Interviewer: What surface does this nanobody cover on the phage XkdN-like protein?

Designer: A mostly helical face and an adjoining loop, with a hydrophobic patch bordered by charged, largely acidic residues.

Interviewer: Here is the target: MTASVSDFLLENVESPVKHEQVKFKRFKSPFEIKSLNMKEISSLRKEATRRVLNKKTHQYENDTDQDKFSGLVMERAVVSPSLNNEELQKSYGCIADPSGLLQTMLTAGEYSELSDRVMEICGLNDDSDDAEVLKDEAKN

And the starting nanobody: EVQLQASGGGLVQAGGSLRLSCAASRSIKRMFLVGWYRQAPGKQRELVASIDVFGFIEYPDSVKGRFAISRDNAENTVYLQMNSLKPEDTAVYYCNTRDSAGQDFWGQGTQVTVSS

Co-folded model of the target and the binder:
């Protein structure tokens, strides 16, 4: 049986966006994070990438700032607190710098834990139940 | 604290190939960026290849088209396939991981020597 395209329509599938709360002892309220899809991740990578002229080939090549990219991913994933909130930014001295604000608010361990949870809800931990490998269905 | 172990170096004739391996003590699925660097005597360490947690790959022009990075999450191992090797590729090769906060972790190097 050929699969119907209707099985893949947005109205017939679960929302791809996941939300999770992450509680750290130093904060009265939990952080809230959401998953990102590949379109969002790709767009953030492009934002962190510049075109640099290669003098040997006379062609432009991409140069991705990996720290900026990582920071943009975390910035987009954190939905609470709002990293664009002016009062919060002023409190940490991070005016107009949401990525820097998050890095300033958290210890290295807290930031690492938050990052791990962002990657997990984005499905980067292959042990999740979100996907199955259907090894023999097509042939055996 | 992640520990990285690079292996697979050796002596090879120009035009030849080698495959380097970097085994990690912890899951590489959550390492934001994993990369290979090299350092020749008296020179600065330079990036050779990187692959991030989302699968995006970068190469400098000096190795583009000759080297290929890949990862095997089940084995916690990152590979560097090096083809069409040149004497200027002679160096100690290191693997590295970088977390989302920009902290680097380095492995021990493996020597690659390309004879003309």
């Amino acid at each position: 049986m050929t699969a119907s395209v209707s099985d893949f329509l947005l109205e017939n599938v679960e929302s791809p966006v996941k939300h999770e709360q992450v509680k750290f002892k130093r904060f009265k309220s939990p952080f809230e994070i959401k998953s990102l899809n590949m379109k969002e991740i790709s767009s953030l990578r492009k934002e962190a990438t510049r075109r640099v002229l290669n003098k040997k080939t006379h062609q432009y090549e991409n140069d991705t700032d990996q720290d900026k990219f990582s920071g943009l991913v975390m910035e987009r994933a954190v939905v609470s607190p709002s990293l664009n909130n002016e009062e919060l930014q002023k409190s940490y001295g991070c005016i107009a710098d949401p990525s820097g604000l998050l890095q300033t608010m958290l210890t290295a361990g807290e930031y690492s834990e938050l990052s791990d949870r962002v990657m997990e809800i984005c499905g980067l931990n292959d042990d999740s139940d979100d996907a199955e490998v259907l090894k023999d269905e097509a042939k055996n | 604290e992640v520990q990285l172990q690079a292996s697979g170096g050796g002596l090879v004739q120009a035009g030849g190939s080698l495959r380097l391996s970097c085994a990690a003590s912890r899951s590489i699925k959550r390492m934001f960026l994993v990369g290979w660097y090299r350092q020749a005597p008296g020179k600065q360490r330079e990036l050779v290849a990187s692959i991030d947690v989302f699968g995006f790959i970068e190469y400098p022009d000096s190795v583009k088209g000759r080297f290929a990075i890949s990862r095997d999450n089940a084995e916690n191992t990152v590979y560097l396939q090096m083809n069409s090797l040149k004497p200027e590729d002679t160096a100690v090769y290191y693997c590295n991981t970088r977390d989302s906060a920009g902290q680097d972790f380095w492995g021990q190097g493996t020597q690659v020597t390309v004879s003309s």

How should we read the comparisons?

Designer: All structures and binding effects are computed rather than measured. Each mutant carries replacements in the binder and is compared with the parent, the best design so far. Numbering is sequential along each chain, not an antibody scheme.

Interviewer: What about leucine in place of both Phe32 and Arg98, with arginine in place of Ser100?

Designer: That mutant ranks far lower. In the parent, Phe32 rests against target Phe69, Ser70 and Met119, Arg98 pairs with target Asp67, and Ser100 hydrogen-bonds to target Ser70 and Ser115. The mutant has no reliable pose, so the damage cannot be apportioned.

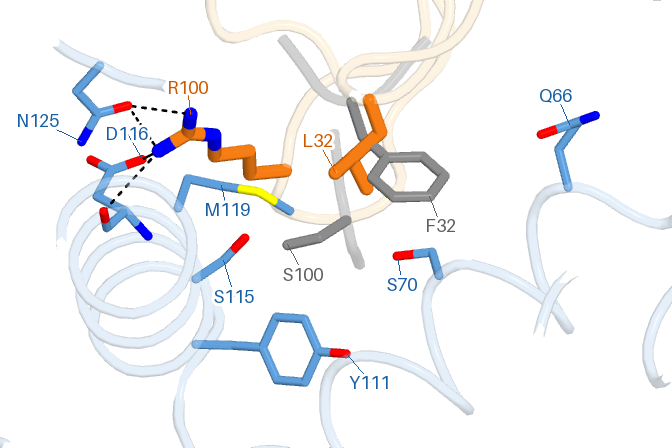
Arginine in place of Ser100 and leucine in place of Phe32 (old side chains gray, new orange), with target Ser70, Ser115 and Met119 (blue). Here and below, any dashes link polar atoms that lie close in one sampled model; the text follows the consensus of the predictions, so the two can differ.

Interviewer: Isoleucine in place of Met31, and alanine in place of Ser100?

Designer: The pair is predicted to be beneficial and becomes the parent. Neither residue at 31 makes steady contact. Ala100 loses the hydrogen bond to target Ser115 but keeps its backbone bond to Ser70. Binder Lys29 gains a salt bridge to target Glu120, and binder Phe32 reaches target Gln66, perhaps outweighing lost packing against the target's loop.

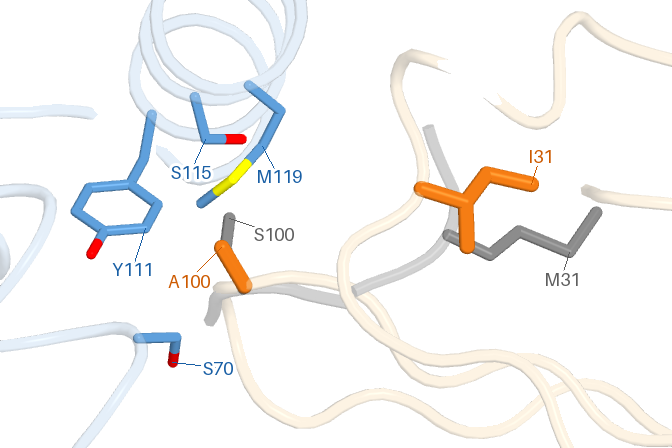
Alanine in place of Ser100 and isoleucine in place of Met31, with target Ser70 and Ser115.

Interviewer: Methionine in place of Lys29, and glutamine in place of Val53?

Designer: These are expected to reduce affinity sharply. Met29 lies against target Asn125 and cannot form the Glu120 salt bridge. Gln53 still meets target Met119 but loses a backbone hydrogen bond with Leu124. Either loss could matter.

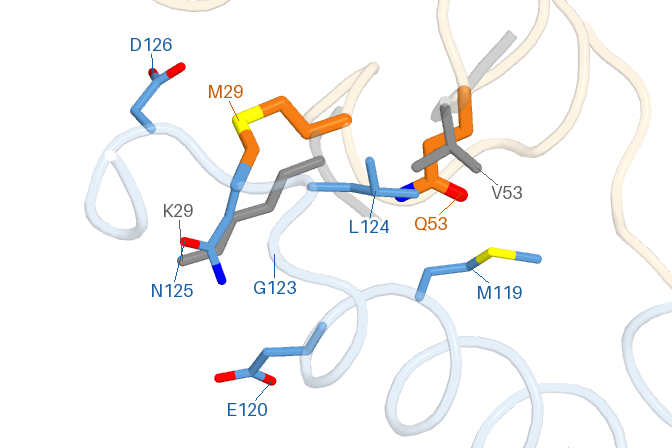
Glutamine in place of Val53 and methionine in place of Lys29, with target Met119, Glu120 and Leu124.

Interviewer: Phenylalanine in place of Asp52, isoleucine in place of Phe54, and glutamine in place of Phe56?

Designer: This is predicted to bind far worse, and cannot be placed confidently. The parent's Phe54 covers target Ile41, Phe69, Val73 and Cys122, while its Phe56 covers target Met38, Ile41 and Arg45. A new ring at the marginal position 52 probably cannot compensate for removing both.

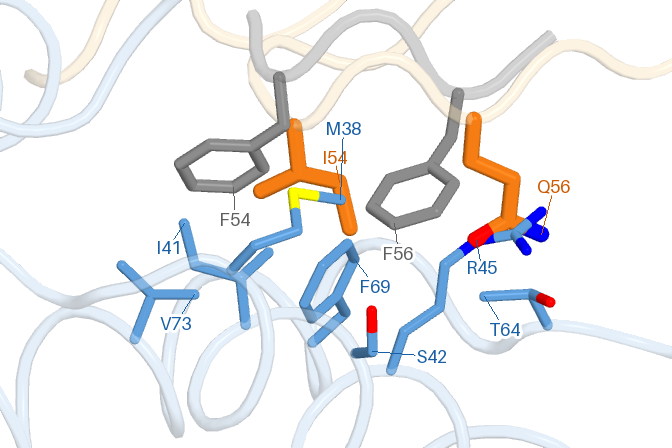
Isoleucine in place of Phe54 and glutamine in place of Phe56, overlaid on the parent's pose, with target Ile41 and Phe69.

Interviewer: Glycine in place of Phe32, methionine in place of Phe54, and leucine in place of Gly55?

Designer: The combination is predicted to be strongly deleterious. No dependable pose emerges, plausibly because two rings that cover target Phe69 are gone.

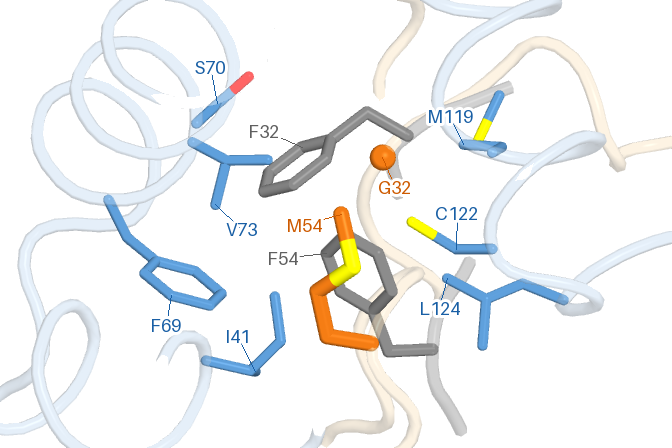
Methionine in place of Phe54 and glycine in place of Phe32, with target Phe69 and Met119.

Interviewer: Aspartate in place of Arg30, tryptophan in place of Phe54, and lysine in place of Gly55?

Designer: It ranks far lower, with its placement unresolved. The parent's Arg30 pairs with target Glu120, which aspartate may repel, and the two larger side chains may crowd the interface.

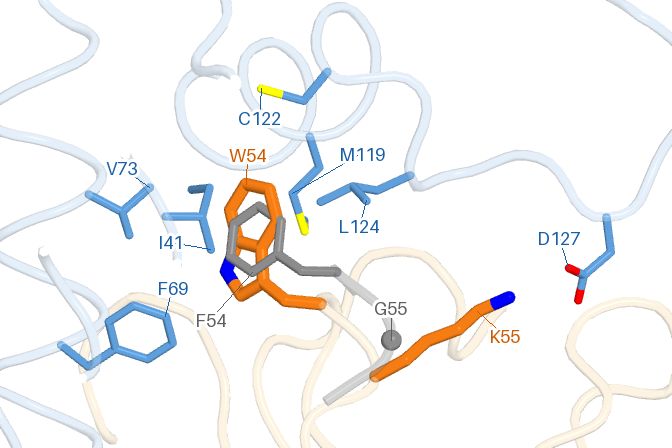
Tryptophan in place of Phe54 and lysine in place of Gly55, with target Phe69 and Leu124.

Interviewer: Leucine in place of Lys29, and alanine in place of Gly55?

Designer: Binding is predicted to be much worse. Leu29 gives up the salt bridge to target Glu120, and Ala55 makes no lasting contact. Binder Val53 also loses its backbone bond to target Leu124, perhaps because glycine permits a loop shape that alanine resists.

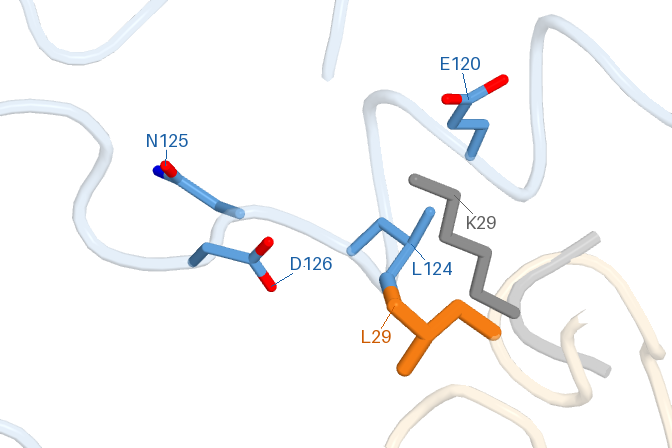
Leucine in place of Lys29, with target Glu120 and Leu124.

Interviewer: Tyrosine in place of Lys29, and glutamine in place of Arg98?

Designer: A large reduction in affinity is expected. Both neutral side chains only graze the target, and the salt bridges to its Glu120 and Asp67 vanish, as does the backbone bond to its Leu124. Added packing against that leucine apparently cannot compensate.

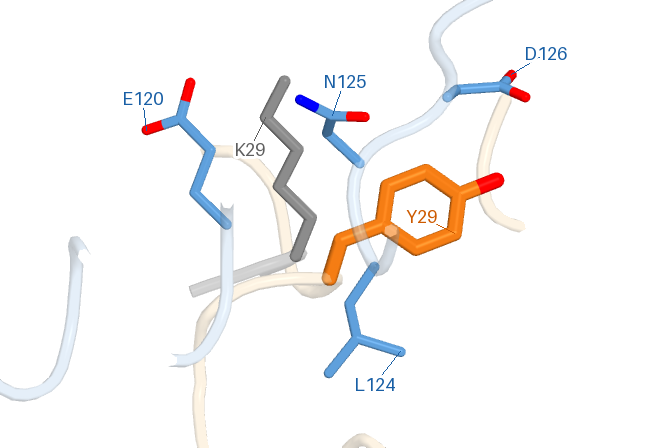
Tyrosine in place of Lys29, with target Glu120 and Leu124.

Interviewer: Aspartate in place of Leu33, and tryptophan in place of Phe56?

Designer: This mutant ranks far lower and lacks a trustworthy pose. Aspartate may bury a charge where leucine meets target Gln66, and tryptophan may be too bulky beside target Met38 and Ile41.

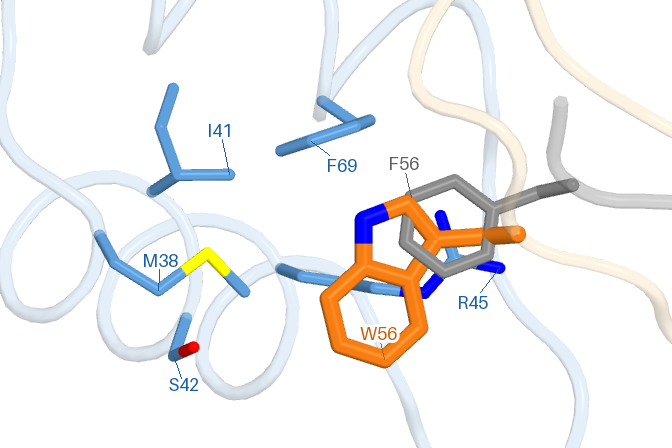
Tryptophan in place of Phe56, with target Met38, Ile41 and Arg45.

Interviewer: Serine in place of Glu58, and phenylalanine in place of Ala101?

Designer: Together they are predicted to be highly deleterious. Phe101 extends alanine's contact with target Tyr111 to Ala108 and Ser112, but Ser58 loses the salt bridge to target Arg45 and the hydrogen bond to Thr64. Binder Lys29 and Val53 lose their polar links too. The extra packing seems a poor trade.

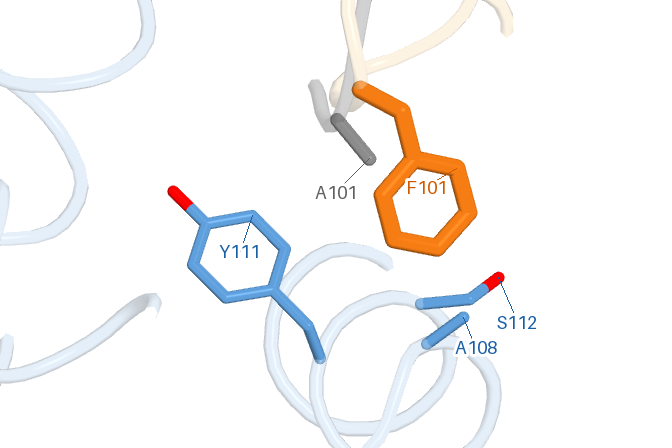
Phenylalanine in place of Ala101, with target Ala108, Tyr111 and Ser112.

Interviewer: Arginine in place of Lys29, valine in place of Arg30, and threonine in place of Asp99?

Designer: These are expected to enhance affinity, and all three pass into the new parent. Arg29 keeps the bridge to target Glu120. Val30 gives up its own bridge but still lies against target Asp116 and Glu120. Position 99 makes no steady contact either way, though removing its negative charge might suit this acidic surface. The contacts alone do not explain the gain.

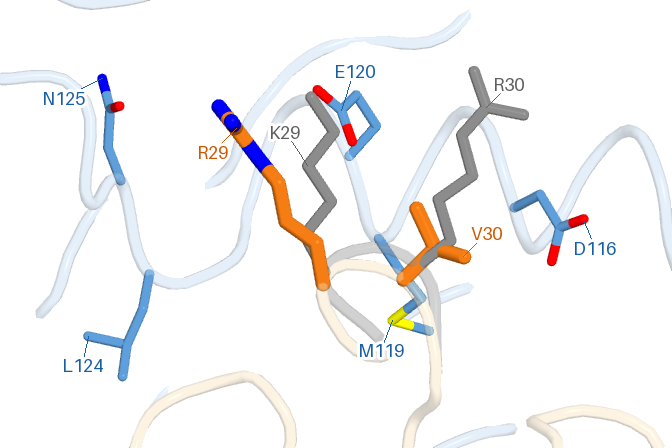
Arginine in place of Lys29 and valine in place of Arg30, with target Asp116 and Glu120.

Interviewer: Lysine in place of Val30, and phenylalanine in place of Gly55?

Designer: That ranks lower. Despite its charge, Lys30 only brushes target Asp116, losing valine's packing, and Phe55 finds no steady partner. Binder Arg26 loses a salt bridge to target Asp116, and binder Ala100 its bond to target Ser70.

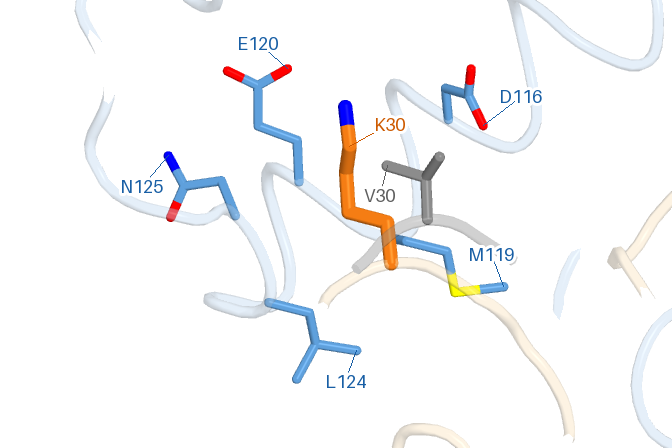
Lysine in place of Val30, with target Asp116 and Glu120.

Interviewer: Leucine in place of Val53, and tyrosine in place of Arg98?

Designer: The mutant is predicted to bind far worse. Leu53 still touches target Met119 but lacks the backbone bond to Leu124. Tyr98 leans on target Gln66 and hydrogen-bonds to Asp67, possibly a weak substitute for a charge pair.

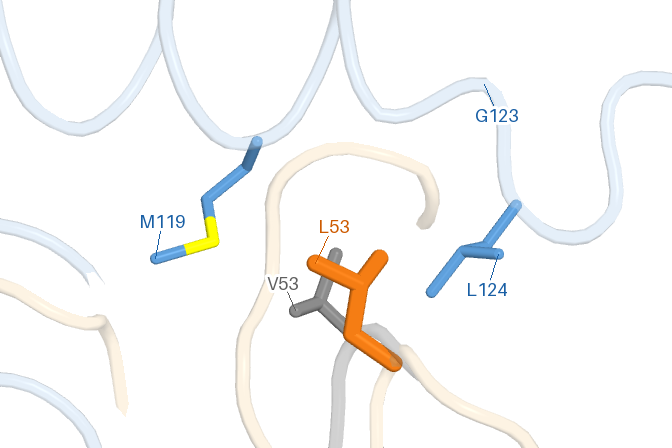
Leucine in place of Val53, with target Met119 and Leu124.

Interviewer: Isoleucine in place of Phe54, leucine in place of Gly55, and glutamine in place of Glu58?

Designer: They are predicted to be strongly deleterious, leaving the pose uncertain. Losing the ring, glycine's flexibility or the charge facing target Arg45 could each contribute.

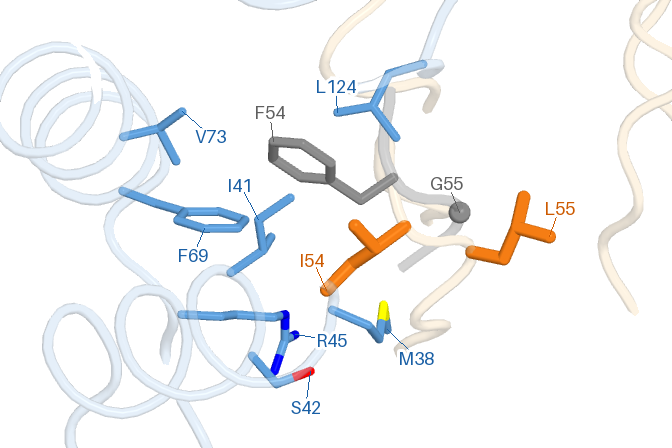
Isoleucine in place of Phe54 and leucine in place of Gly55, with target Ile41, Phe69 and Leu124.

Interviewer: Leucine in place of Phe32, and tryptophan in place of Phe54?

Designer: Affinity is expected to fall steeply. Leu32 keeps target Met119 but loses Gln66, Phe69 and Ser70, while Trp54 trades target Val73 for Leu124. Binder Ala100 also loses its backbone bond. Both replacements are hydrophobic, which suggests that shape matters here.

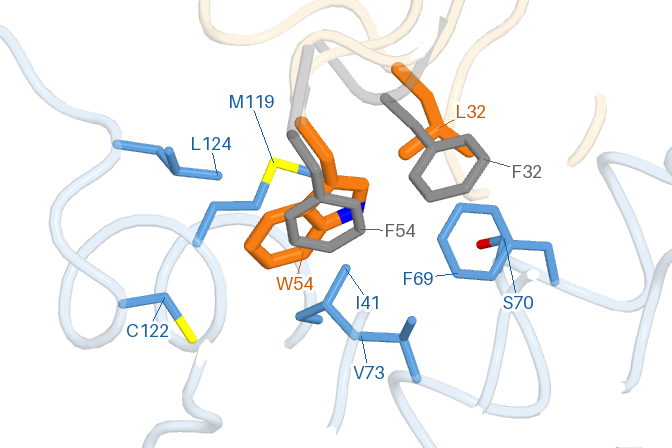
Tryptophan in place of Phe54 and leucine in place of Phe32, with target Phe69, Val73 and Met119.

Interviewer: Lysine in place of Arg29, arginine in place of Val30, and methionine in place of Ile31?

Designer: Restoring these starting residues ranks lower. Arg30 regains its bridge to target Glu120, but Lys29 fails to keep one, and binder Arg26 loses its bridge to target Asp116. Position 31 still has no steady contact. The placement of positive charges seems to matter more than their number.

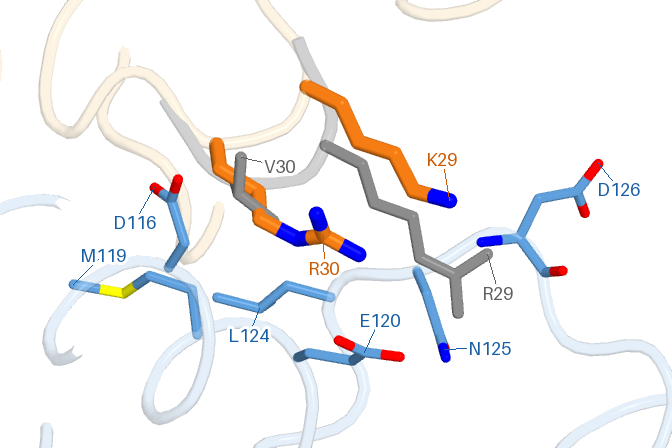
Arginine in place of Val30 and lysine in place of Arg29, with target Asp116 and Glu120.

Interviewer: Which design ranks highest overall?

Designer: The one carrying Arg29, Val30, Ile31, Thr99 and Ala100. It ranks far higher than the start, with a confidently predicted interface. Its sequence is: EVQLQASGGGLVQAGGSLRLSCAASRSIRVIFLVGWYRQAPGKQRELVASIDVFGFIEYPDSVKGRFAISRDNAENTVYLQMNSLKPEDTAVYYCNTRTAAGQDFWGQGTQVTVSS

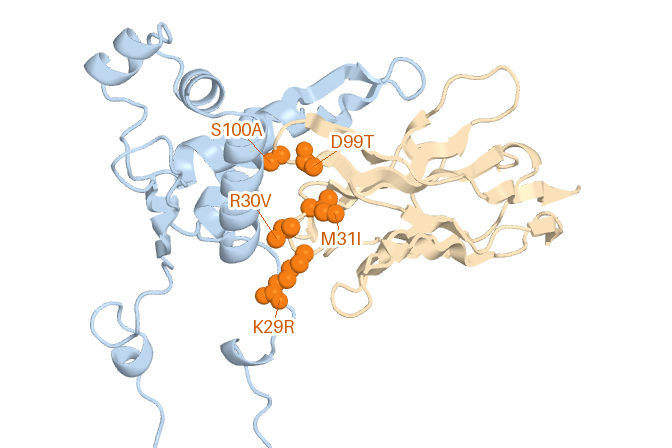
The final complex, target pale blue and binder pale orange, with side chains that differ from the start as orange spheres.

Interviewer: So what does this target want from a binder?

Designer: The predictions favor phenylalanines at binder positions 32, 54 and 56, covering the hydrophobic patch around target Ile41, Phe69 and Met119. Around them they favor matched charges: binder Arg26, Arg29 and Arg98 facing target Asp116, Glu120 and Asp67, respectively, and binder Glu58 facing target Arg45.

Elsewhere on the binder, they favor modest nonpolar side chains at Val30, Leu33, Val53, Ala100 and Ala101, and glycine at 55, with the backbone hydrogen bonds to target Leu124 and Ser70 intact.

They disfavor resizing the three rings, neutralizing positions 29, 58 or 98, and adding a side chain at 55. Every mutant combines replacements, so each preference at a single position remains an inference.